The target, a DUF5063 domain-containing protein from Chitinophagaceae, possibly one domain of it: MTIDKLIEADSFVDFLKSVRDFCDFVENGKNDNNVAFLRLTQSHLQSLYFGGQKLQFVDLNYNLDFEEIMTKTQLDNILNRLADRLFNRFYWVIFEPSKDSGIEPVCGDLLDDLGDIYKDLKNSLLLFDKGTPAEIESAVWTFKWGFDNHWGNHCINATYALHYFIQGAA

The starting design, a 75-residue minibinder: MRPRVTIFEENDRVYIVVDRFRPYPISINGSVSDLTLEYRDGDYIITLEYNGNLIEIRIDDDGYVYFRRIRRLDR

The two are predicted to dock like this:
């Protein structure tokens, strides 16, 4: 699919809005109520995952190297703020649950999940907002690739974990 | 304290495990080729081909993972 048609589609516009809303929530959220924070977090992740399922790979016409835009200090500040709001963050998850038995459960970490989702999406969002055709193309491609191979996995696992953490906090 | 990075292939996927304690692995779906791992200025740099595109994965000394698409490979 061509980039112009893809970025004009309602599904992509809605996804991009969900990315902006999630990043703003992580950066600027001021909810003092722990249960409300967990519920809002899960709501954002559900919107991201729903939009992520509709993403498509774009045809690539440019060959660019890109710098990462967000600094380590900026990421650390975000992670510290999130950590202060997560009383219970560890959970058990089966690694690759659709594969044969014999894969041991691993310890999931909700802080790691949210940090990885934020980092992936924020970097791609900042690239998209730089606005050249090459930057937009790369950002759109990277949103989809990350859904398939990184942030999407964290998104569904974190949504799963939050279901139980919310029940425990109520 | 440098994170341990382990790369292995199983079930038609490539797994990249970044272990500061017990982090969830990165799982790359589909055929991956030309995977290289090198050390550069304290970071792990993993380069791989995915669907005709070269992808770089950088893992810093705190275990943070960064992705970018480098370029489309010629066919």
């Amino acid at each position: 699919m061509t980039i112009d048609k893809l970025i004009e589609a309602d599904s992509f516009v809605d996804f991009l809005k969900s990315v902006r809303d999630f990043c703003d929530f992580v950066e600027n959220g001021k909810n003092d109520n722990n249960v409300a924070f967990l519920r809002l977090t899960q709501s954002h992740l559900q919107s991201l995952y729903f939009g992520g399922q509709k993403l498509q790979f774009v045809d690539l016409n440019y060959n660019l190297d890109f710098e990462e835009i967000m600094t380590k200090t900026q990421l650390d500040n975000i992670l510290n703020r999130l950590a202060d709001r997560l009383f219970n963050r560890f959970y058990w998850v089966i690694f690759e649950p659709s594969k044969d038995s014999g894969i041991e459960p691993v310890c999931g970490d909700l802080l790691d999940d949210l940090g990885d989702i934020y980092k992936d999406l924020k970097n791609s969002l900042l690239l998209f907002d730089k606005g050249t055709p090459a930057e937009i193309e790369s950002a759109v491609w990277t949103f989809k690739w990350g859904f398939d191979n990184h942030w999407g996995n964290h998104c569904i696992n974190a949504t799963y974990a939050l279901h139980y953490f919310i029940q425990g906090a109520a | 304290m440098r994170p341990r990075v382990t790369i292995f292939e199983e079930n038609d996927r490539v797994y990249i495990v970044v272990d500061r304690f017990r982090p969830y692995p990165i799982s790359i779906n589909g055929s991956v080729s030309d995977l290289t791992l090198e050390y550069r200025d304290g970071d792990y740099i993993i380069t791989l081909e995915y669907n005709g595109n070269l992808i770089e994965i950088r893992i810093d000394d705190d275990g943070y993972v960064y992705f970018r698409r480098i370029r489309r490979l010629d066919r």

The site was largely helical. It included the target's aromatic Trp141 and Trp145, acidic Asp112, Asp116 and Asp120, and basic Lys72 and Lys119, flanked by loops carrying Leu60, Phe95, Glu96 and His150. The binder faced it mainly with its strands. All structures and binding effects here were inferred by computation, and none was observed. Each mutant was compared with the baseline, the best design up to that point.

N11Y left predicted affinity essentially unchanged. Asn11, in a binder loop, rested against the target's Lys99, and tyrosine did the same, finding no additional partner for its larger ring.

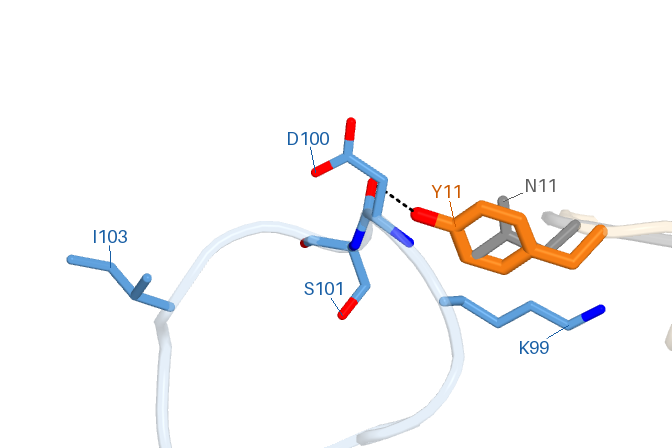
N11Y near the target's Lys99, Asp100, Ser101 and Ile103, with the old side chain gray, the new one orange and target residues blue. These views use one predicted model apiece and draw its polar contacts as dashes; only those that persist from model to model count as bonds in the text.

R13Y/R22Y/I26R came out behind in the prediction, with no reliable placement on the target. The binder's Arg13 had formed a salt bridge with the target's Glu96, while its Arg22 and Ile26 had made only glancing contacts. Tyrosine could not replace that charge pair, but the three mutations could not be judged separately.

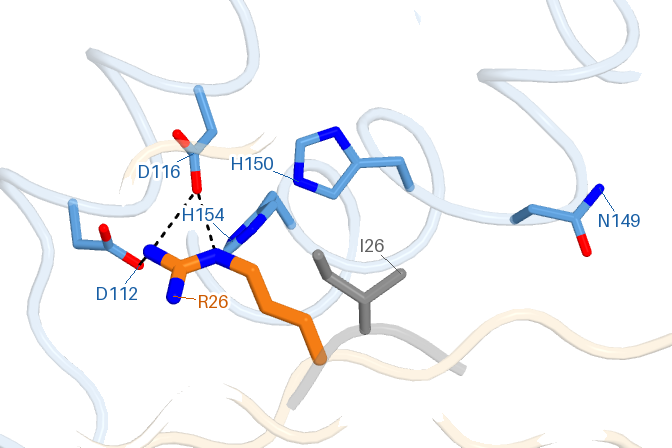
I26R with the target's Asp112, Asp116, Asn149, His150 and His154.

With Y66L/R69E/I70V, predicted affinity decreased, and the binding geometry became uncertain. On the binder's seventh strand, Tyr66 had lain against the target's Glu68 and Lys119. The binder's Arg69 had touched the target's Leu60 and Trp141, hydrogen-bonded to the Tyr62 backbone and paired with Glu137, whereas position 70 had only grazed the surface. Reversing the charge opposite Glu137 was a plausible cause, though it was not tested alone.

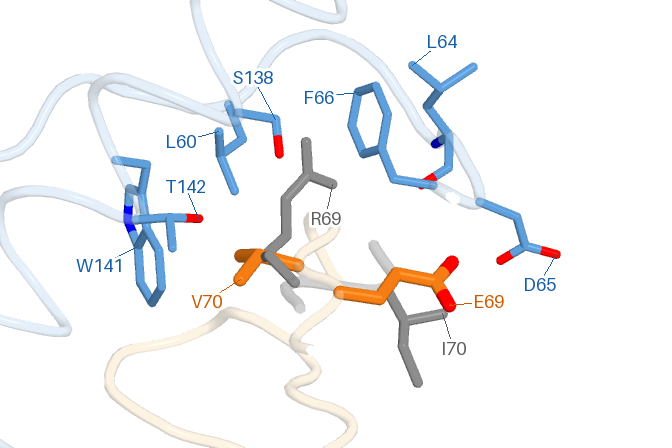
R69E and I70V near the target's Leu60, Leu64, Asp65 and Trp141.

R13M/P25N/R69K came out about level in the prediction. Methionine gave up the salt bridge to the target's Glu96, asparagine left Phe95, and lysine traded the arginine's network for contact with Asp65. Meanwhile, the binder's Phe8 reached the target's Phe95, and its Ser27 made a backbone hydrogen bond with the target's Asn149. These gains may have offset the losses, and neither arginine appeared indispensable.

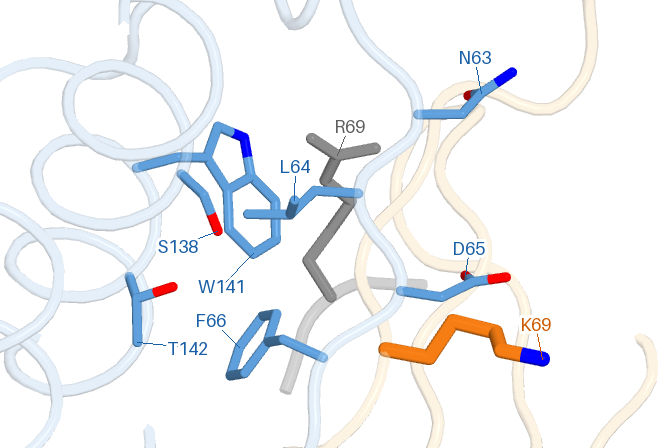
R69K with the target's Asn63, Leu64, Asp65 and Trp141.

F67E decreased predicted affinity and left no dependable model of the complex. The binder's Phe67, on the seventh strand, had nestled against the target's Asp120, Trp145 and His150. Glutamate probably failed to cover those rings while also bringing a negative charge close to Asp120.

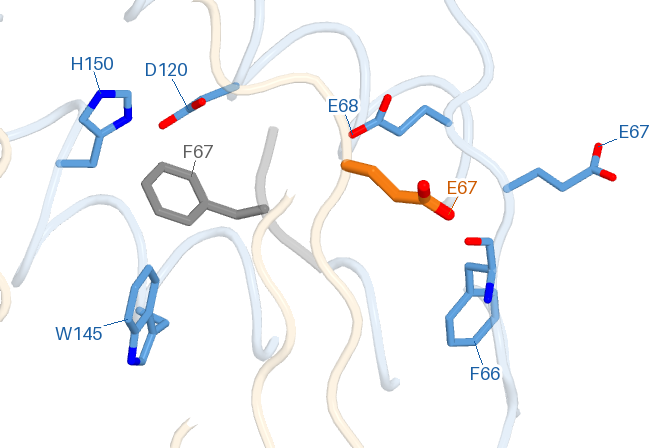
F67E, laid onto the earlier design's pose, with the target's Asp120, Trp145 and His150.

For P25K/Y66H/R71K, predicted affinity held roughly steady. Lys25 kept the proline's contact with the target's Phe95 and added a salt bridge to Glu96. His66 preserved the tyrosine's contacts and hydrogen-bonded to the target's Glu68, while Lys71 loosened from the target's Asn63. The binder's Tyr50 and Asn53 also slipped off the target's Trp141, perhaps cancelling the polar gains.

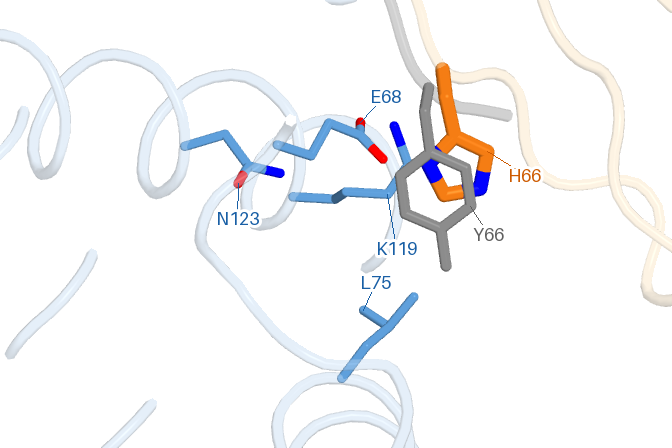
Y66H beside the target's Glu68, Leu75, Lys119 and Asn123.

N29T came out ahead in the prediction and became the baseline. This binder loop position actually lost its backbone hydrogen bond to the target's Asn149, so the local contacts did not explain the gain. Elsewhere, the binder's Pro23 met the target's Asp112, its Tyr24 hydrogen-bonded to the target's His154, and its Phe67 reached the target's Gly146. The branched threonine may have shifted how the neighbouring strand sat.

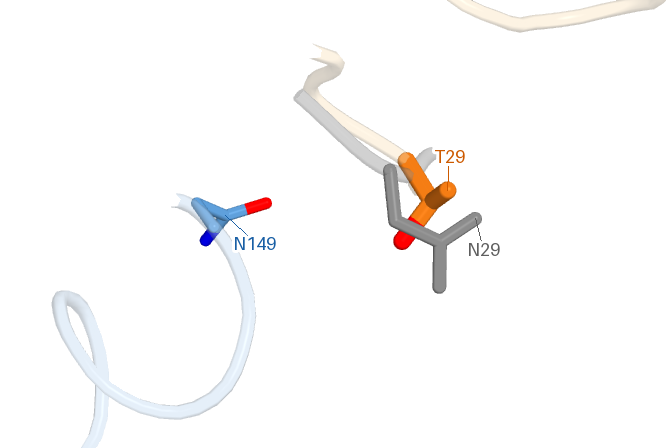
N29T next to the target's Asn149.

F67V made little difference to predicted affinity. Valine retained the target's Trp145 and His150 but no longer reached Asp120, Thr142 or Gly146. Unlike glutamate, a small nonpolar group was tolerated, suggesting that covering the two rings mattered more than filling the whole space.

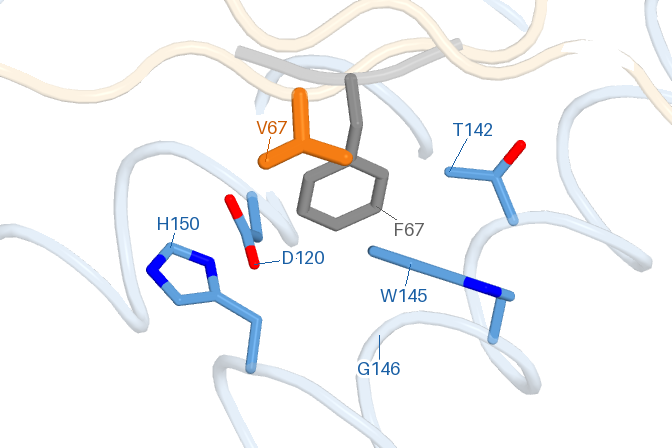
F67V among the target's Asp120, Thr142, Trp145, Gly146 and His150.

With S27I/Y50H/F67Y, predicted affinity increased, and all three mutations were carried forward. On the third strand, Ile27 exchanged the serine's hydrogen bond to the target's Glu96 for packing against Phe95 and Glu96. On the fifth, His50 hydrogen-bonded to the target's Trp145, which tyrosine had simply leaned on. Tyr67 kept all the phenylalanine's contacts and added a hydrogen bond to the target's Asp120. Each made chemical sense, but this mutant could not apportion the credit.

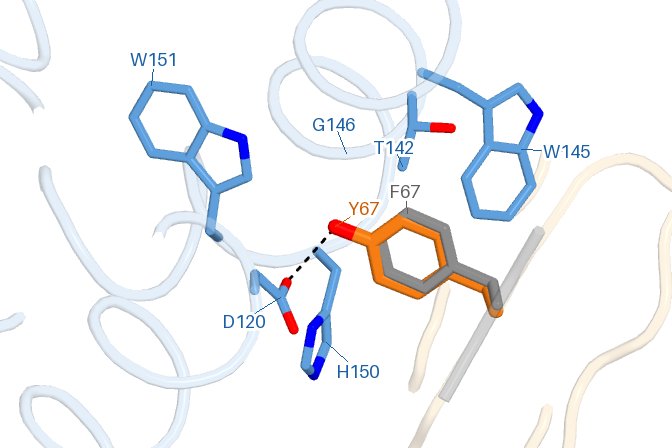
F67Y with the target's Asp120, Thr142, Trp145, Gly146, His150 and Trp151.

E10Q/R22V/V65I fell behind in the prediction. Gln10 lost a salt bridge to the target's Lys99. Val22, in a loop, gave up salt bridges to the target's Asp112 and Asp116 and lay against Phe90, Gly108 and Asp109 instead. Ile65 kept its backbone hydrogen bond to the target's Lys119. The lost charge pairs were a likely cost, since valine had little to offer an acidic patch.

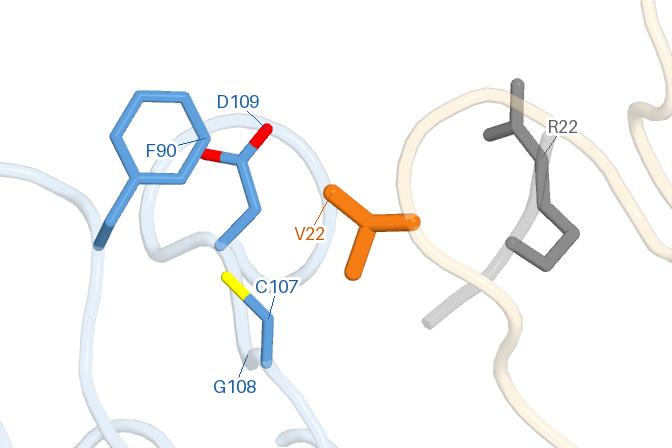
R22V near the target's Phe90, Cys107, Gly108 and Asp109, with the old binder laid onto the new pose.

P25K/I27V/I55L decreased predicted affinity sharply. Lys25 bonded to the target's Phe95 backbone and Glu96, and Leu55 kept the contacts with the target's Trp141 and Trp145. The shorter Val27, however, left the target's Phe95 and Glu96, and the binder's Tyr24 lost both Phe95 and its hydrogen bond to His154. Because P25K had been tolerated in other company, a disturbed fit along the third strand seemed likelier than a problem with lysine itself.

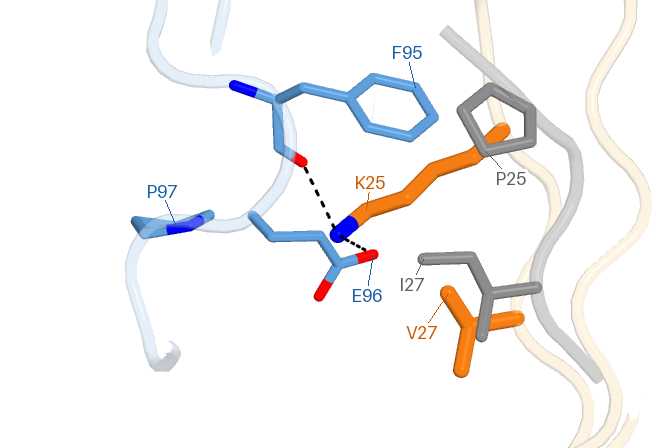
P25K and I27V beside the target's Phe95, Glu96 and Pro97.

Y67V came out behind in the prediction. Valine again held only the target's Trp145 and His150, giving up the hydrogen bond to Asp120, and the binder's Val65 and Tyr66 both lost the target's Lys119. Valine had matched phenylalanine earlier but fell short of tyrosine here, which suggested that the hydroxyl was useful, although the two backgrounds differed.

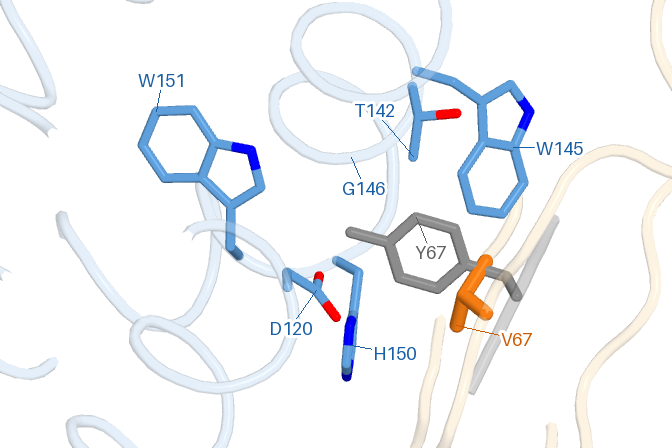
Y67V with the target's Asp120, Thr142, Trp145, Gly146 and His150.

Predicted affinity decreased with P25E. Proline had rested on the target's Phe95, whereas glutamate turned to hydrogen-bond with His150 and His154, close to the like-charged Asp112 and Asp116. The binder's Tyr24 lost its hold on that same His154. In this setting, repulsion and the displaced tyrosine may have outweighed the new bonds.

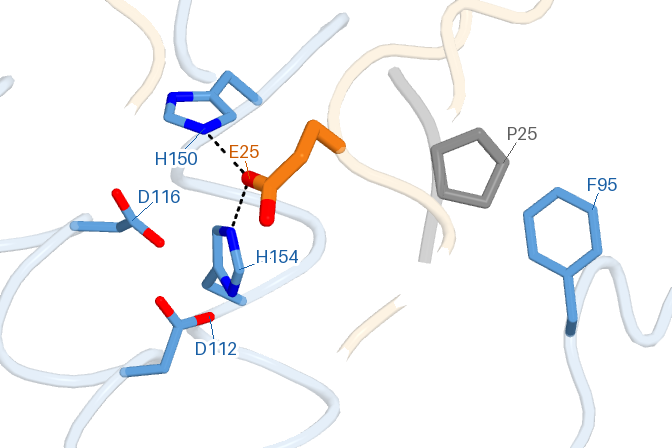
P25E with the target's Phe95, Asp112, Asp116, His150 and His154.

R13Q/I55M/R72Q also came out behind in the prediction. Gln13 lost the salt bridge to the target's Glu96. Met55 still touched both target tryptophans, and Gln72 kept a backbone hydrogen bond to the target's Asn63 while adding Leu60. Elsewhere, the binder's Ile28 came off the target's Trp145, and its Arg68 lost a bond to the target's Phe66 backbone. Several small losses may have added up.

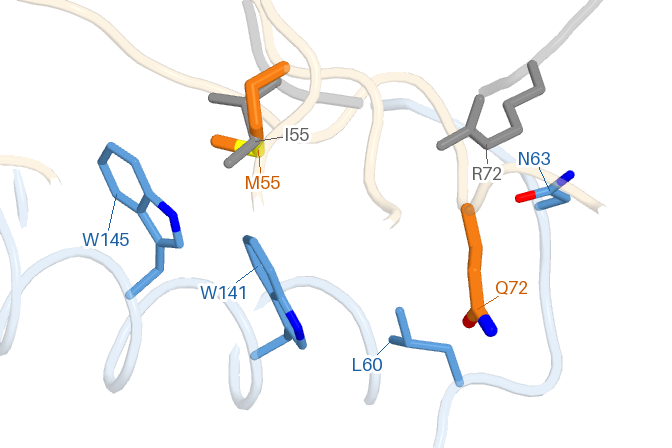
I55M and R72Q with the target's Leu60, Asn63, Trp141 and Trp145.

R68K, though it conserved the charge, decreased predicted affinity. Arginine on the seventh strand had paired with both Asp65 and Glu67 of the target and hydrogen-bonded to the Phe66 backbone. Lysine kept all but Glu67, and the binder's nearby Arg71 let go of the target's Leu64 and the backbone bond to Asp65. Arginine's broad guanidinium group was probably better at spanning this acidic loop.

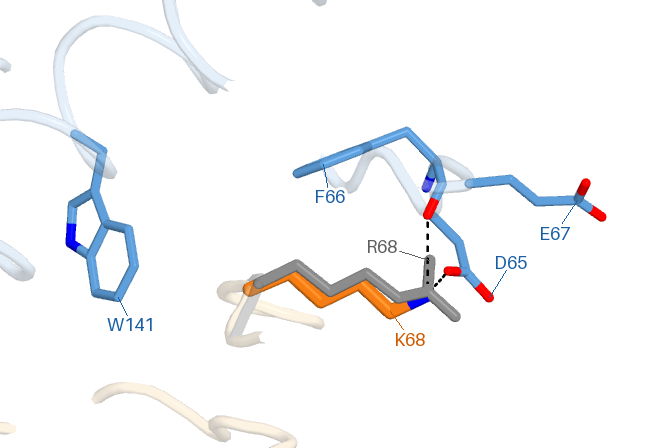
R68K beside the target's Asp65, Phe66, Glu67 and Trp141.

The prediction put Y15N/P23K/I27H behind the baseline. Asn15, on the second strand, lost the tyrosine's packing and hydrogen bond with the target's Glu96, and His27 merely brushed the target's Phe95. Lys23 touched the target's Asp112 without forming a salt bridge, while the binder's Arg22 lost its own bridge there. Thinner coverage of the Phe95 loop may have contributed.

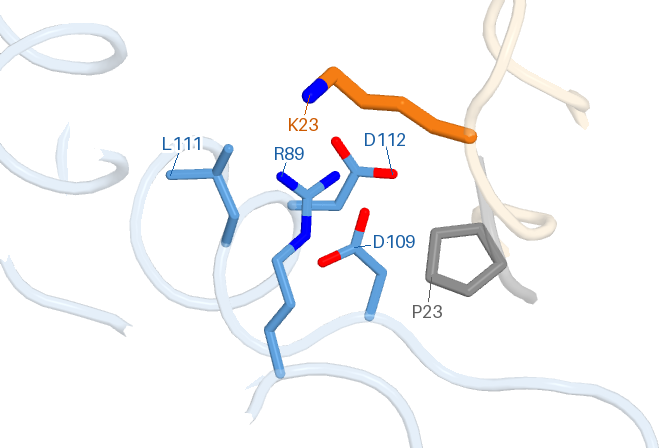
P23K near the target's Arg89, Asp109, Leu111 and Asp112, with the old binder laid onto the new pose.

E10R/Y24D/P25E increased predicted affinity and became the baseline. Arg10 swapped a salt bridge with the target's Lys99 for a hydrogen bond to the Ser101 backbone. Asp24 gave up the tyrosine's contacts with the target's Phe95, Asp113 and Asn157, but hydrogen-bonded to both His150 and His154, despite lying near Asp116. Glu25 now stayed against the target's Phe95, and the binder's Val17 joined it there. P25E alone had been unfavorable, so context mattered: with Asp24 occupying the histidines, the glutamate may have been kept away from the acidic patch.

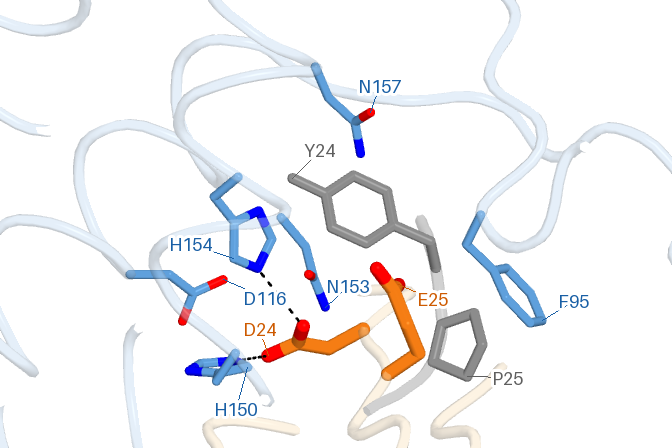
Y24D and P25E with the target's Phe95, Asp116, His150 and His154, the old binder laid onto the new pose.

D12G came out behind in the prediction. Neither residue at this binder loop position made a lasting contact with the target, so direct interactions offered no explanation. The binder's distant Arg68 and Arg71 lost contacts along the target's Leu64 to Phe66, possibly because a more flexible loop altered the overall fit.

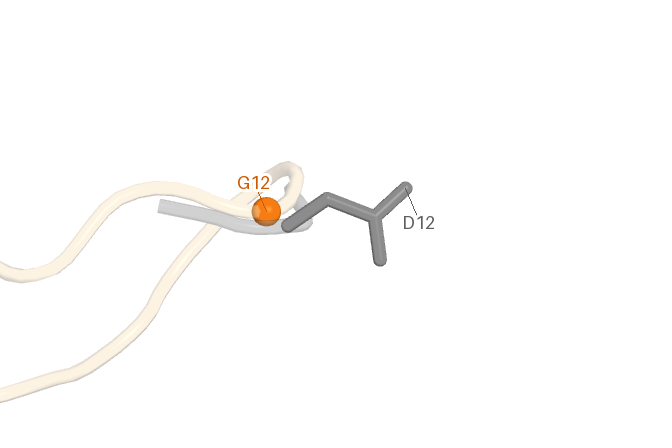
D12G, with no target residue close enough to be drawn.

The best design therefore carried E10R/Y24D/P25E/S27I/N29T/Y50H/F67Y. It came out far ahead of the start in the prediction, with a confidently modelled interface.

Its sequence: MRPRVTIFERNDRVYIVVDRFRPDEIIITGSVSDLTLEYRDGDYIITLEHNGNLIEIRIDDDGYVYYRRIRRLDR

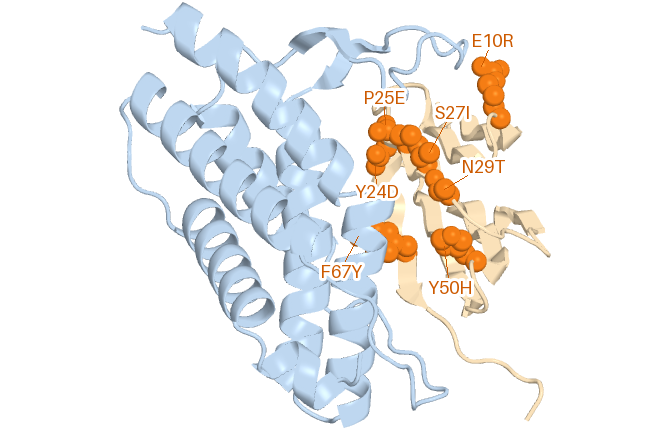
The whole final complex, with the target pale blue, the binder pale orange and side chains that differ from the start as orange spheres.

Overall, the predictions favored nonpolar cover for the target's Trp141, Trp145 and His150, supplied by the binder's Ile26, Ile28, Ile55 and Tyr67. Position 67 did best as a tyrosine reaching the target's Asp120, and glutamate there was one to avoid. At the target's Phe95 and Glu96, the favored design used Tyr15, Val17 and Ile27, and combinations that shortened position 27 or made it polar fared worse.

Around that core, the predictions favored arginine over lysine at binder position 68, and supported keeping Arg22 opposite the target's Asp112 and a positive charge at position 69. The binder's Asp24 suited the target's histidine pair in combination with Arg10 and Glu25. They argued against Glu25 on its own, against glycine at position 12, and against assuming that an extra hydrogen bond would pay for disturbing its neighbours.